# Side-chain changes in a nanobody directed at Sulfurivirga hemerythrin

A phenylalanine on a helix near the C-terminus of Sulfurivirga hemerythrin marked the site studied here. The site also took in a proline-containing loop and a helix bearing glutamate and arginine. All structures and outcomes below were computed, and none was tested experimentally.

Target sequence: MIKIVKYLQIKVAAMLYSPENMPRVAREDMNHTHEEEVALVNRIADAIEALELGDSRGDLVPLLDEWLAHTRAHFDSEHAIMEACGFPAYAVHRGEHERVFEILTQVIERYRKEGELAPLKQFVMETWPNWFDNHVNTMDFATAHFANMAEQQGKPF

Starting nanobody: QVQLVESGGGLVQAGGSLRLSCTASGYTGTFDLMAWYRQAPGKERELVAAIGAGGKTNYADSVKGRFTISRDNTKNTVSLQMDSLKPEDTAVYYCNAIPYDPDVLRFGMFWGQGTQVTVSS

Backbone model:
């Protein structure tokens, strides 16, 4: 009886961020990168919840390292798009990327060095999803449209 | 709270002109970028014209030479003069502004509610 109930509770884990609810922009290269990051963050969320339920078979640290590398590549690719198109709000968009990347780095390093799971969990479960949704619907939306217009016209802004 | 209010839409014959205006209120800083987008029924919203704080402009190829974007930074107003209108210009036109201040931008960029432009043949 108790064994069955605990087993069922473990199986109730839910997806943090549904890919079908992911905001989309007018560029498929950006949408693809965003899909990859959402999938990775969902895996990290699952690993954190499993760890809290006493199921530590997942290896959270390699997932966090992958996420850090993916985020750097993600942001660098958008910086290249903005530079190529002469995006007028490039400095503001890049500044927001650098702010978030610093926070991401800090919460990951504190977990690695000090075992601080609670700040990492807060970032993964609440801070990042809210930031990502807003950022894609605002700065990435604008970046995609301006990049497409510059490409159609064969010149940067 | 920042609010964008568009005006100047309406019904016009092909070859005619309209002037759209959009005024931002509730923001004391500078908008880094102001723009007009449009959305025709069943189509994706598309960028029409943009103007930076320094006055640099860009236009979609479909409107170049016919549309002129301008801004008045002292009133936080952006305008779109639309000449030689064609039936394919029929759409809802949306004003958009990107604040210069990243602390404001984290709550979103600003959109107007839209103004209908209808060009009859």
């Amino acid at each position: 009886m108790i064994k069955i109930v605990k087993y069922l509770q473990i199986k109730v884990a839910a997806m943090l961020y549904s890919p079908e609810n992911m905001p989309r922009v007018a560029r498929e290269d950006m949408n693809h990168t965003h899909e990859e990051e959402v999938a990775l963050v969902n895996r990290i969320a699952d690993a954190i919840e499993a760890l809290e339920l006493g199921d530590s078979r997942g290896d959270l640290v390699p997932l966090l390292d992958e996420w850090l590398a993916h985020t750097r590549a993600h942001f660098d690719s958008e910086h290249a798009i903005m530079e190529a198109c002469g995006f007028p709000a490039y400095a503001v968009h890049r500044g927001e990327h650098e702010r978030v990347f610093e926070i991401l780095t800090q919460v990951i390093e504190r977990y690695r060095k000090e075992g601080e799971l609670a700040p990492l969990k807060q970032f993964v479960m609440e801070t990042w999803p809210n930031w990502f949704d807003n950022h894609v619907n605002t700065m990435d939306f604008a970046t995609a449209h301006f990049a497409n217009m510059a490409e159609q016209q064969g010149k940067p802004f | 709270q920042v609010q964008l209010v568009e005006s100047g839409g309406g019904l016009v014959q092909a070859g005619g002109s309209l002037r759209l205006s959009c005024t931002a209120s509730g923001y004391t800083g500078t908008f880094d970028l102001m723009a007009w987008y449009r959305q025709a029924p069943g189509k994706e919203r598309e960028l029409v014209a943009a103007i930076g704080a320094g006055g640099k402009t860009n236009y979609a190829d479909s409107v170049k030479g016919r549309f002129t974007i301008s801004r008045d930074n002292t009133k936080n107003t952006v305008s779109l003069q639309m000449d030689s209108l064609k039936p394919e210009d029929t759409a809802v036109y949306y004003c958009n502004a990107i604040p210069y201040d990243p602390d404001v931008l984290r709550f979103g960029m600003f959109w107007g509610q839209g103004t209908q432009v209808t060009v009859s043949s």

Residues are numbered sequentially along each chain, not by antibody convention. Every change was made in the binder, and each candidate was compared with the current lead, initially the starting nanobody.

## D32Y + K56I

D32Y + K56I gave a poorer predicted binder and was dropped. The binder's Asp32, in CDR1, had rested against target Ala89, while Lys56 in CDR2 had hydrogen-bonded to the backbone of target Phe157. The candidate could not be placed reliably, leaving its contacts unknown.

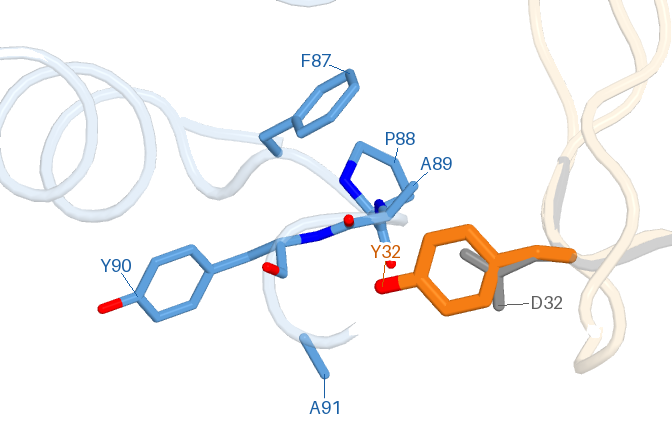
D32Y is overlaid on the earlier design's pose near target Pro88 and Ala89, with the old side chain gray, the new one orange and target residues blue. In every panel, a dashed line is a polar contact in that particular model; the text follows the consensus of the predictions, so the two can differ.

## L33V + N58K

L33V + N58K was computed to be unfavorable. Binder Leu33 had contacted target Pro88 and Phe146, and binder Asn58 had hydrogen-bonded to target Gln153. Valine shortens a nonpolar side chain and lysine adds charge, but without a dependable pose neither could be blamed.

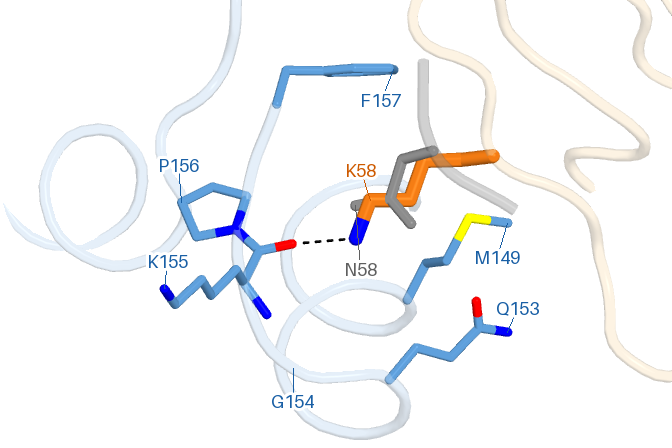
N58K is shown with target Met149, Gln153 and Phe157.

## T30I + L33M

T30I + L33M produced a far better predicted binder, which became the current lead. In CDR1, position 30 made no lasting contact before or after, whereas Met33 kept leucine's partners and added target Phe87. Elsewhere, the binder gained contacts with target Phe146, Met149 and Gln152 and released Phe157. Flexible methionine may have fitted this nonpolar patch better, although its effect was not isolated.

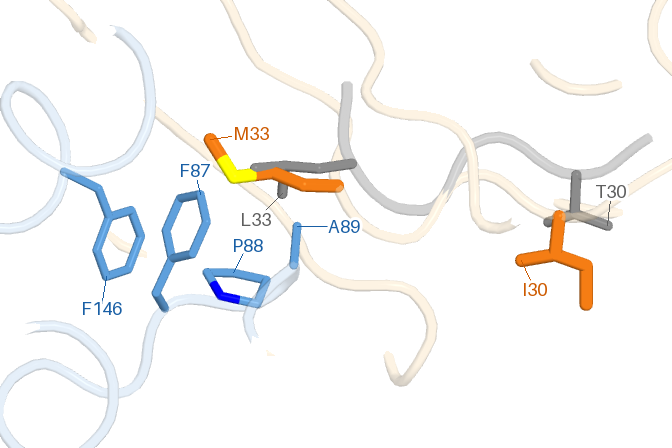
T30I + L33M is shown with target Phe87, Pro88 and Phe146.

## G52S + L105D

G52S + L105D was computed to be strongly unfavorable. In CDR3, Leu105 had covered target Val92 and Met139, whereas aspartate formed a salt bridge with target Arg99. Binder Ser52 met target Pro88 more fully than glycine had, and contacts with neighboring Ala89 disappeared. Lost nonpolar packing, crowding at the loop, or both may have outweighed the new ion pair.

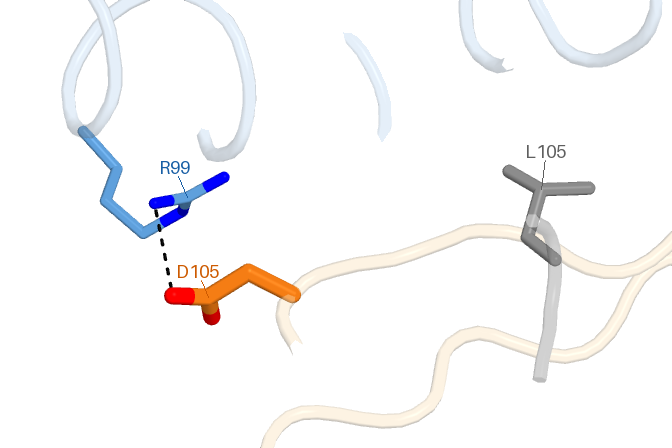
L105D is shown beside target Arg99, with the old binder overlaid on the new pose.

## I98R + P102W

With I98R + P102W, the nanobody became a much poorer predicted binder. Its Ile98 had lain against target Ala89 and Met139, and its Pro102 against target Val92. No reliable pose emerged, though added charge and bulk plausibly suited this nonpolar surface badly.

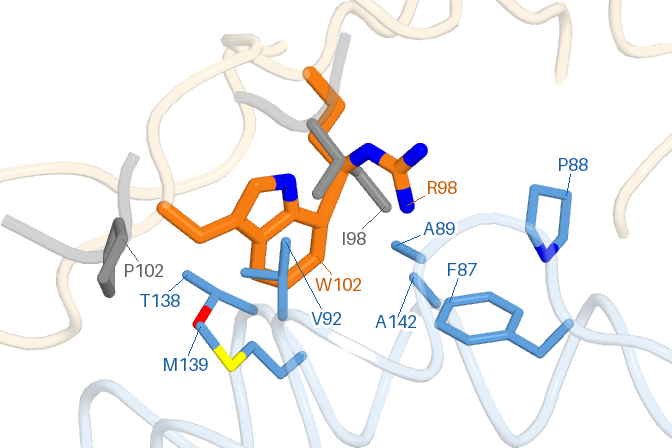
I98R + P102W is shown with target Ala89, Val92 and Met139.

## Y100F + R106E

Y100F + R106E yielded a poorer predicted binder. Binder Arg106 had made a salt bridge with target Glu96 and, through its backbone, a hydrogen bond to target Asn134. Glutamate kept neither, while binder position 100 only grazed target Val92 with either ring. Charge reversal near an acidic residue seemed the likelier cause.

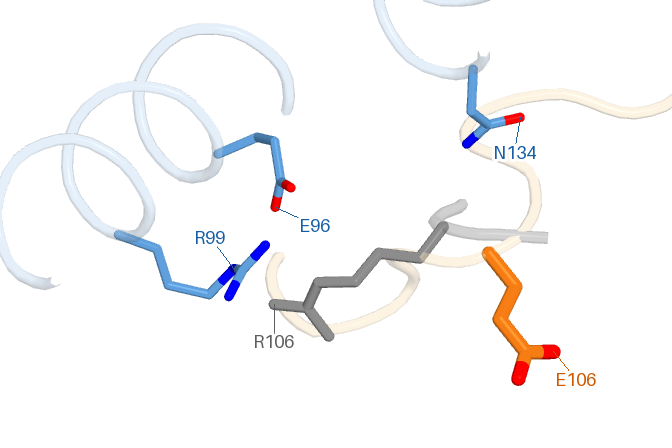
R106E is shown with target Glu96, Arg99 and Asn134.

## P99S + V104E

P99S + V104E was computed to be strongly favorable and was carried forward. Neither new CDR3 residue held a steady contact with the target. However, binder Tyr100 now hydrogen-bonded to target Glu96 and joined binder Asp32 against target Val92, while contacts with target Ala89 and Gln152 were lost. The benefit was probably indirect, perhaps through a resettling of CDR3.

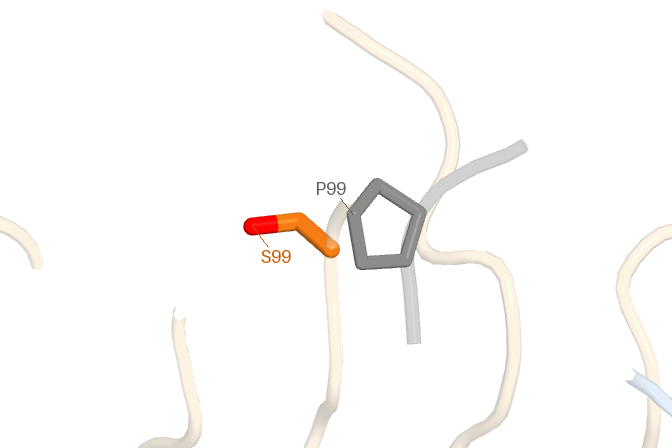
P99S is shown with no target residue near enough to draw.

## K56S + L105W

K56S + L105W left predicted binding about the same and was not kept. Binder position 56 only skimmed the target loop in either form. Binder Leu105 by now lay against target Arg99, and the larger tryptophan found no additional partner.

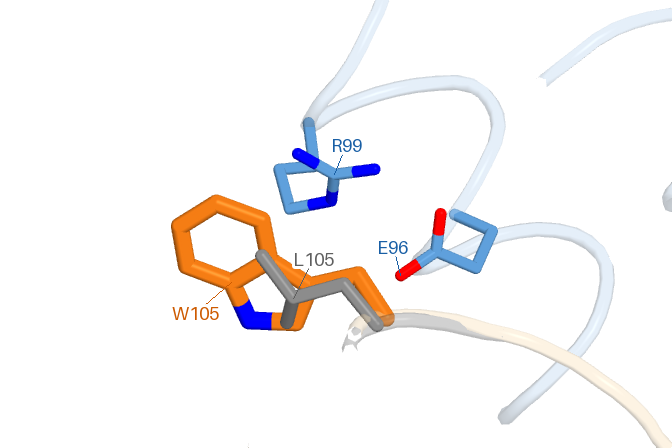
L105W is shown with target Glu96 and Arg99.

## D32Y + G52T

A far poorer predicted binder resulted from D32Y + G52T. Binder Tyr32 retained aspartate's contact with target Val92, and binder Thr52 pressed on target Pro88, which glycine had scarcely reached. Binder Tyr100 even gained a hydrogen bond to target Arg99, so the contacts did not explain the decline.

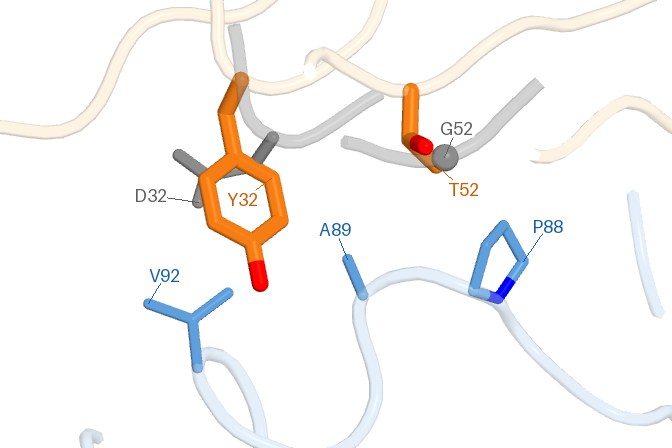
D32Y + G52T is shown with target Pro88, Ala89 and Val92.

## Y59F + L105A

Y59F + L105A was computed to be roughly neutral, and the current lead stood. Binder position 59 hydrogen-bonded to target Gln153 through its backbone, so that bond survived removal of the hydroxyl. Binder Ala105 gave up most of leucine's contact with target Arg99, suggesting that this contact contributed little.

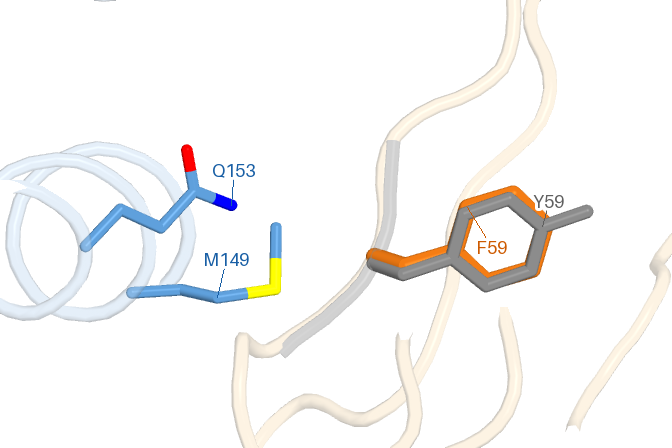
Y59F is shown with target Met149 and Gln153.

## Y59F + Y100I

Y59F + Y100I made a much poorer predicted binder. Binder Phe59 again kept its backbone bond, but Ile100 lost tyrosine's packing and hydrogen bond with target Glu96 and hardly reached target Val92. Because Y59F had been tolerated in the preceding candidate, the loss of Tyr100 was the probable cause.

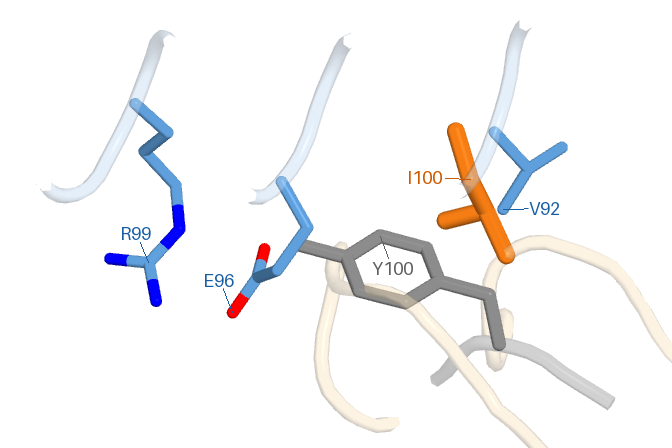
Y100I is shown with target Val92, Glu96 and Arg99.

## I98T + Y100D

I98T + Y100D was computed to be highly unfavorable. The binder's smaller, polar Thr98 retained little of isoleucine's contact with target Met139. Binder Asp100 paired with target Arg99, but put a negative charge beside target Glu96, tyrosine's former partner. Repulsion and lost packing could both have contributed.

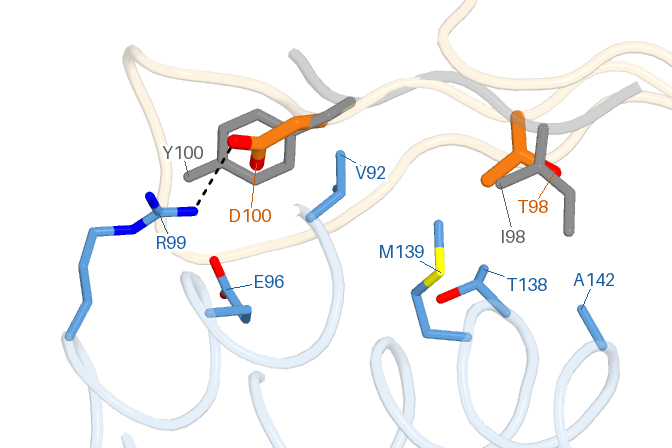
I98T + Y100D is shown with target Glu96, Arg99 and Met139.

## M33L + N58G

M33L + N58G gave a better predicted binder and became the current lead. Binder Met33 had by then contacted only target Phe87, while the restored leucine spanned Phe87, Pro88 and Ala89. Binder Gly58 surrendered asparagine's hydrogen bond to target Gln153 and most of its packing, yet binder Lys56 settled against target Gly86 and Pro88. Removing a side chain may have let CDR2 approach the loop, although the two changes were not separated.

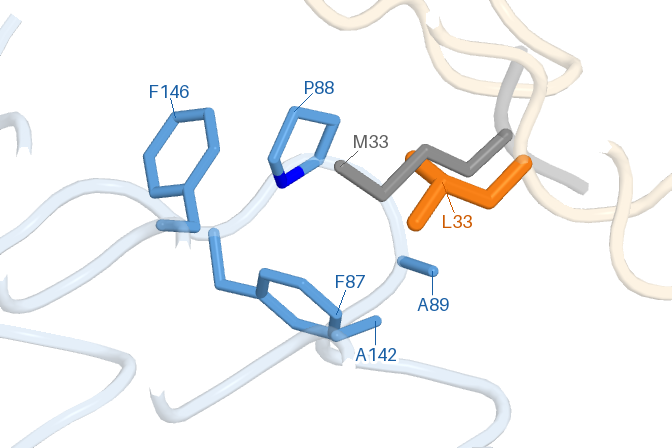
M33L is shown with target Phe87, Pro88 and Ala89.

## G52M + K56Q

G52M + K56Q was computed to be markedly unfavorable. Binder Met52 reached target Pro88 and Ala89, and binder Leu33 lost both, as though displaced. Binder Gln56 also lacked lysine's hydrogen bond to the backbone of target Gly86. Either disturbance could have accounted for the result.

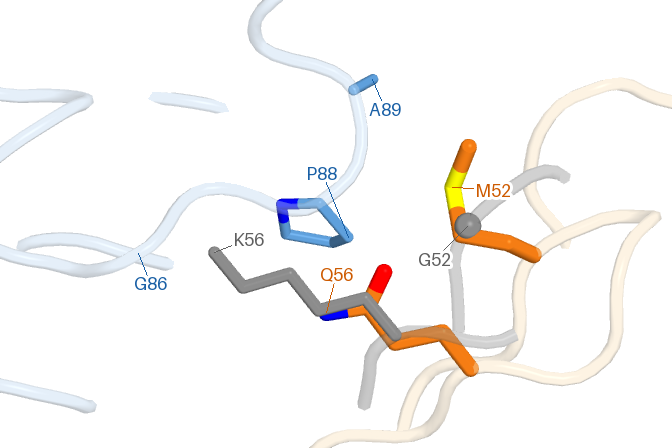
G52M + K56Q is shown with target Gly86, Pro88 and Ala89.

## Y59F + L105Q

Predicted binding was essentially unchanged by Y59F + L105Q, which was not adopted. Binder Gln105 lay against target Arg99 as leucine had, again suggesting a tolerant position. This time binder Phe59 lost the backbone bond to target Gln153 and only brushed target Met149, without evident net cost.

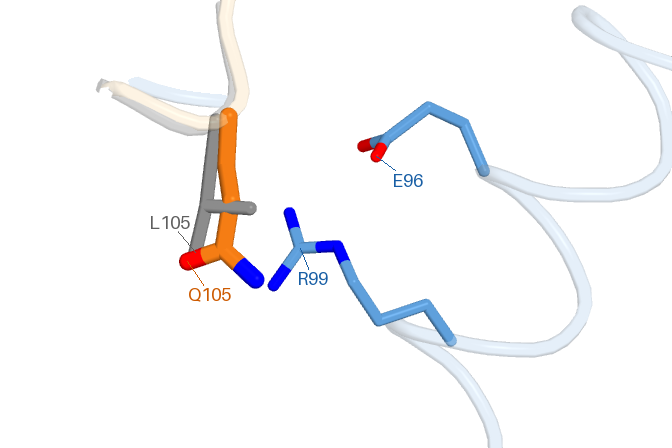
L105Q is shown with target Glu96 and Arg99.

## G58S + R106T

G58S + R106T led to a poorer predicted binder and was set aside. Binder Ser58 made fuller contact with target Phe146 than glycine had, while binder Thr106 nearly lost arginine's contact with target Asn134. Threonine may have been too short, or serine may have taken up useful space.

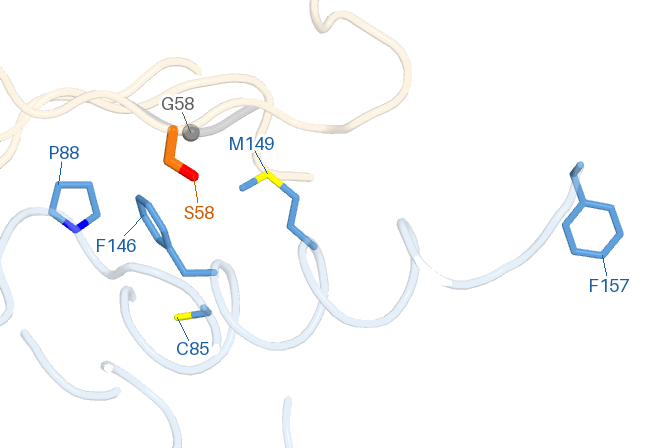
G58S is shown with target Pro88, Phe146 and Met149.

## The resulting nanobody and the preferences of the site

The best design overall carried T30I + N58G + P99S + V104E, with position 33 back at leucine. It was a far better predicted binder than the starting nanobody, and its interface was modelled with confidence.

Final sequence: QVQLVESGGGLVQAGGSLRLSCTASGYTGIFDLMAWYRQAPGKERELVAAIGAGGKTGYADSVKGRFTISRDNTKNTVSLQMDSLKPEDTAVYYCNAISYDPDELRFGMFWGQGTQVTVSS

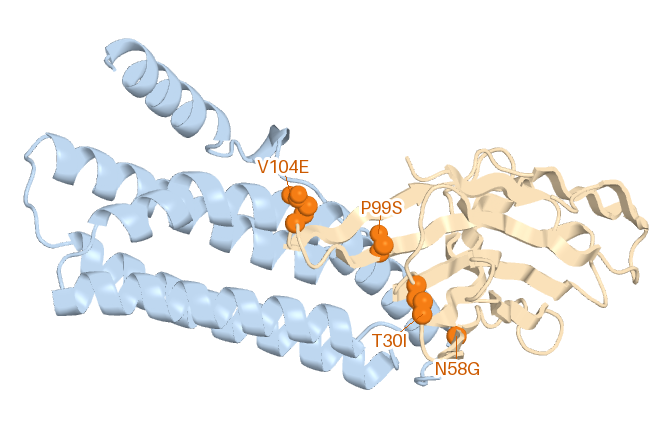
The whole final complex is shown with the target pale blue, the binder pale orange and the side chains that differ from the start as orange spheres.

The predictions favored a largely nonpolar interface with a few well-placed hydrogen bonds. The binder's Tyr37, Leu47, Ala50, Met109 and Trp111 together covered target Phe141, His145 and Phe146, while its Phe107 spanned target Val92, Glu96, Thr138 and Met139. These positions were never varied, so their importance was inferred from contacts alone.

Because changes came in pairs, preferences at the other binder positions remained tentative. Facing the target loop, the predictions favored leucine or methionine at 33, glycine at 52, and lysine at 56 alongside glycine at 58. In CDR3 they favored nonpolar isoleucine at 98, a tyrosine at 100 able to hydrogen-bond to target Glu96, a long arginine at 106, and Ser99 together with Glu104. Once that pair was present, position 105 tolerated large, small and polar residues. The predictions weighed against candidates that added a side chain at 52, put a polar or charged residue at 98, replaced Tyr100, or brought acidic residues at 100, 105 or 106 toward the target helix bearing Glu96.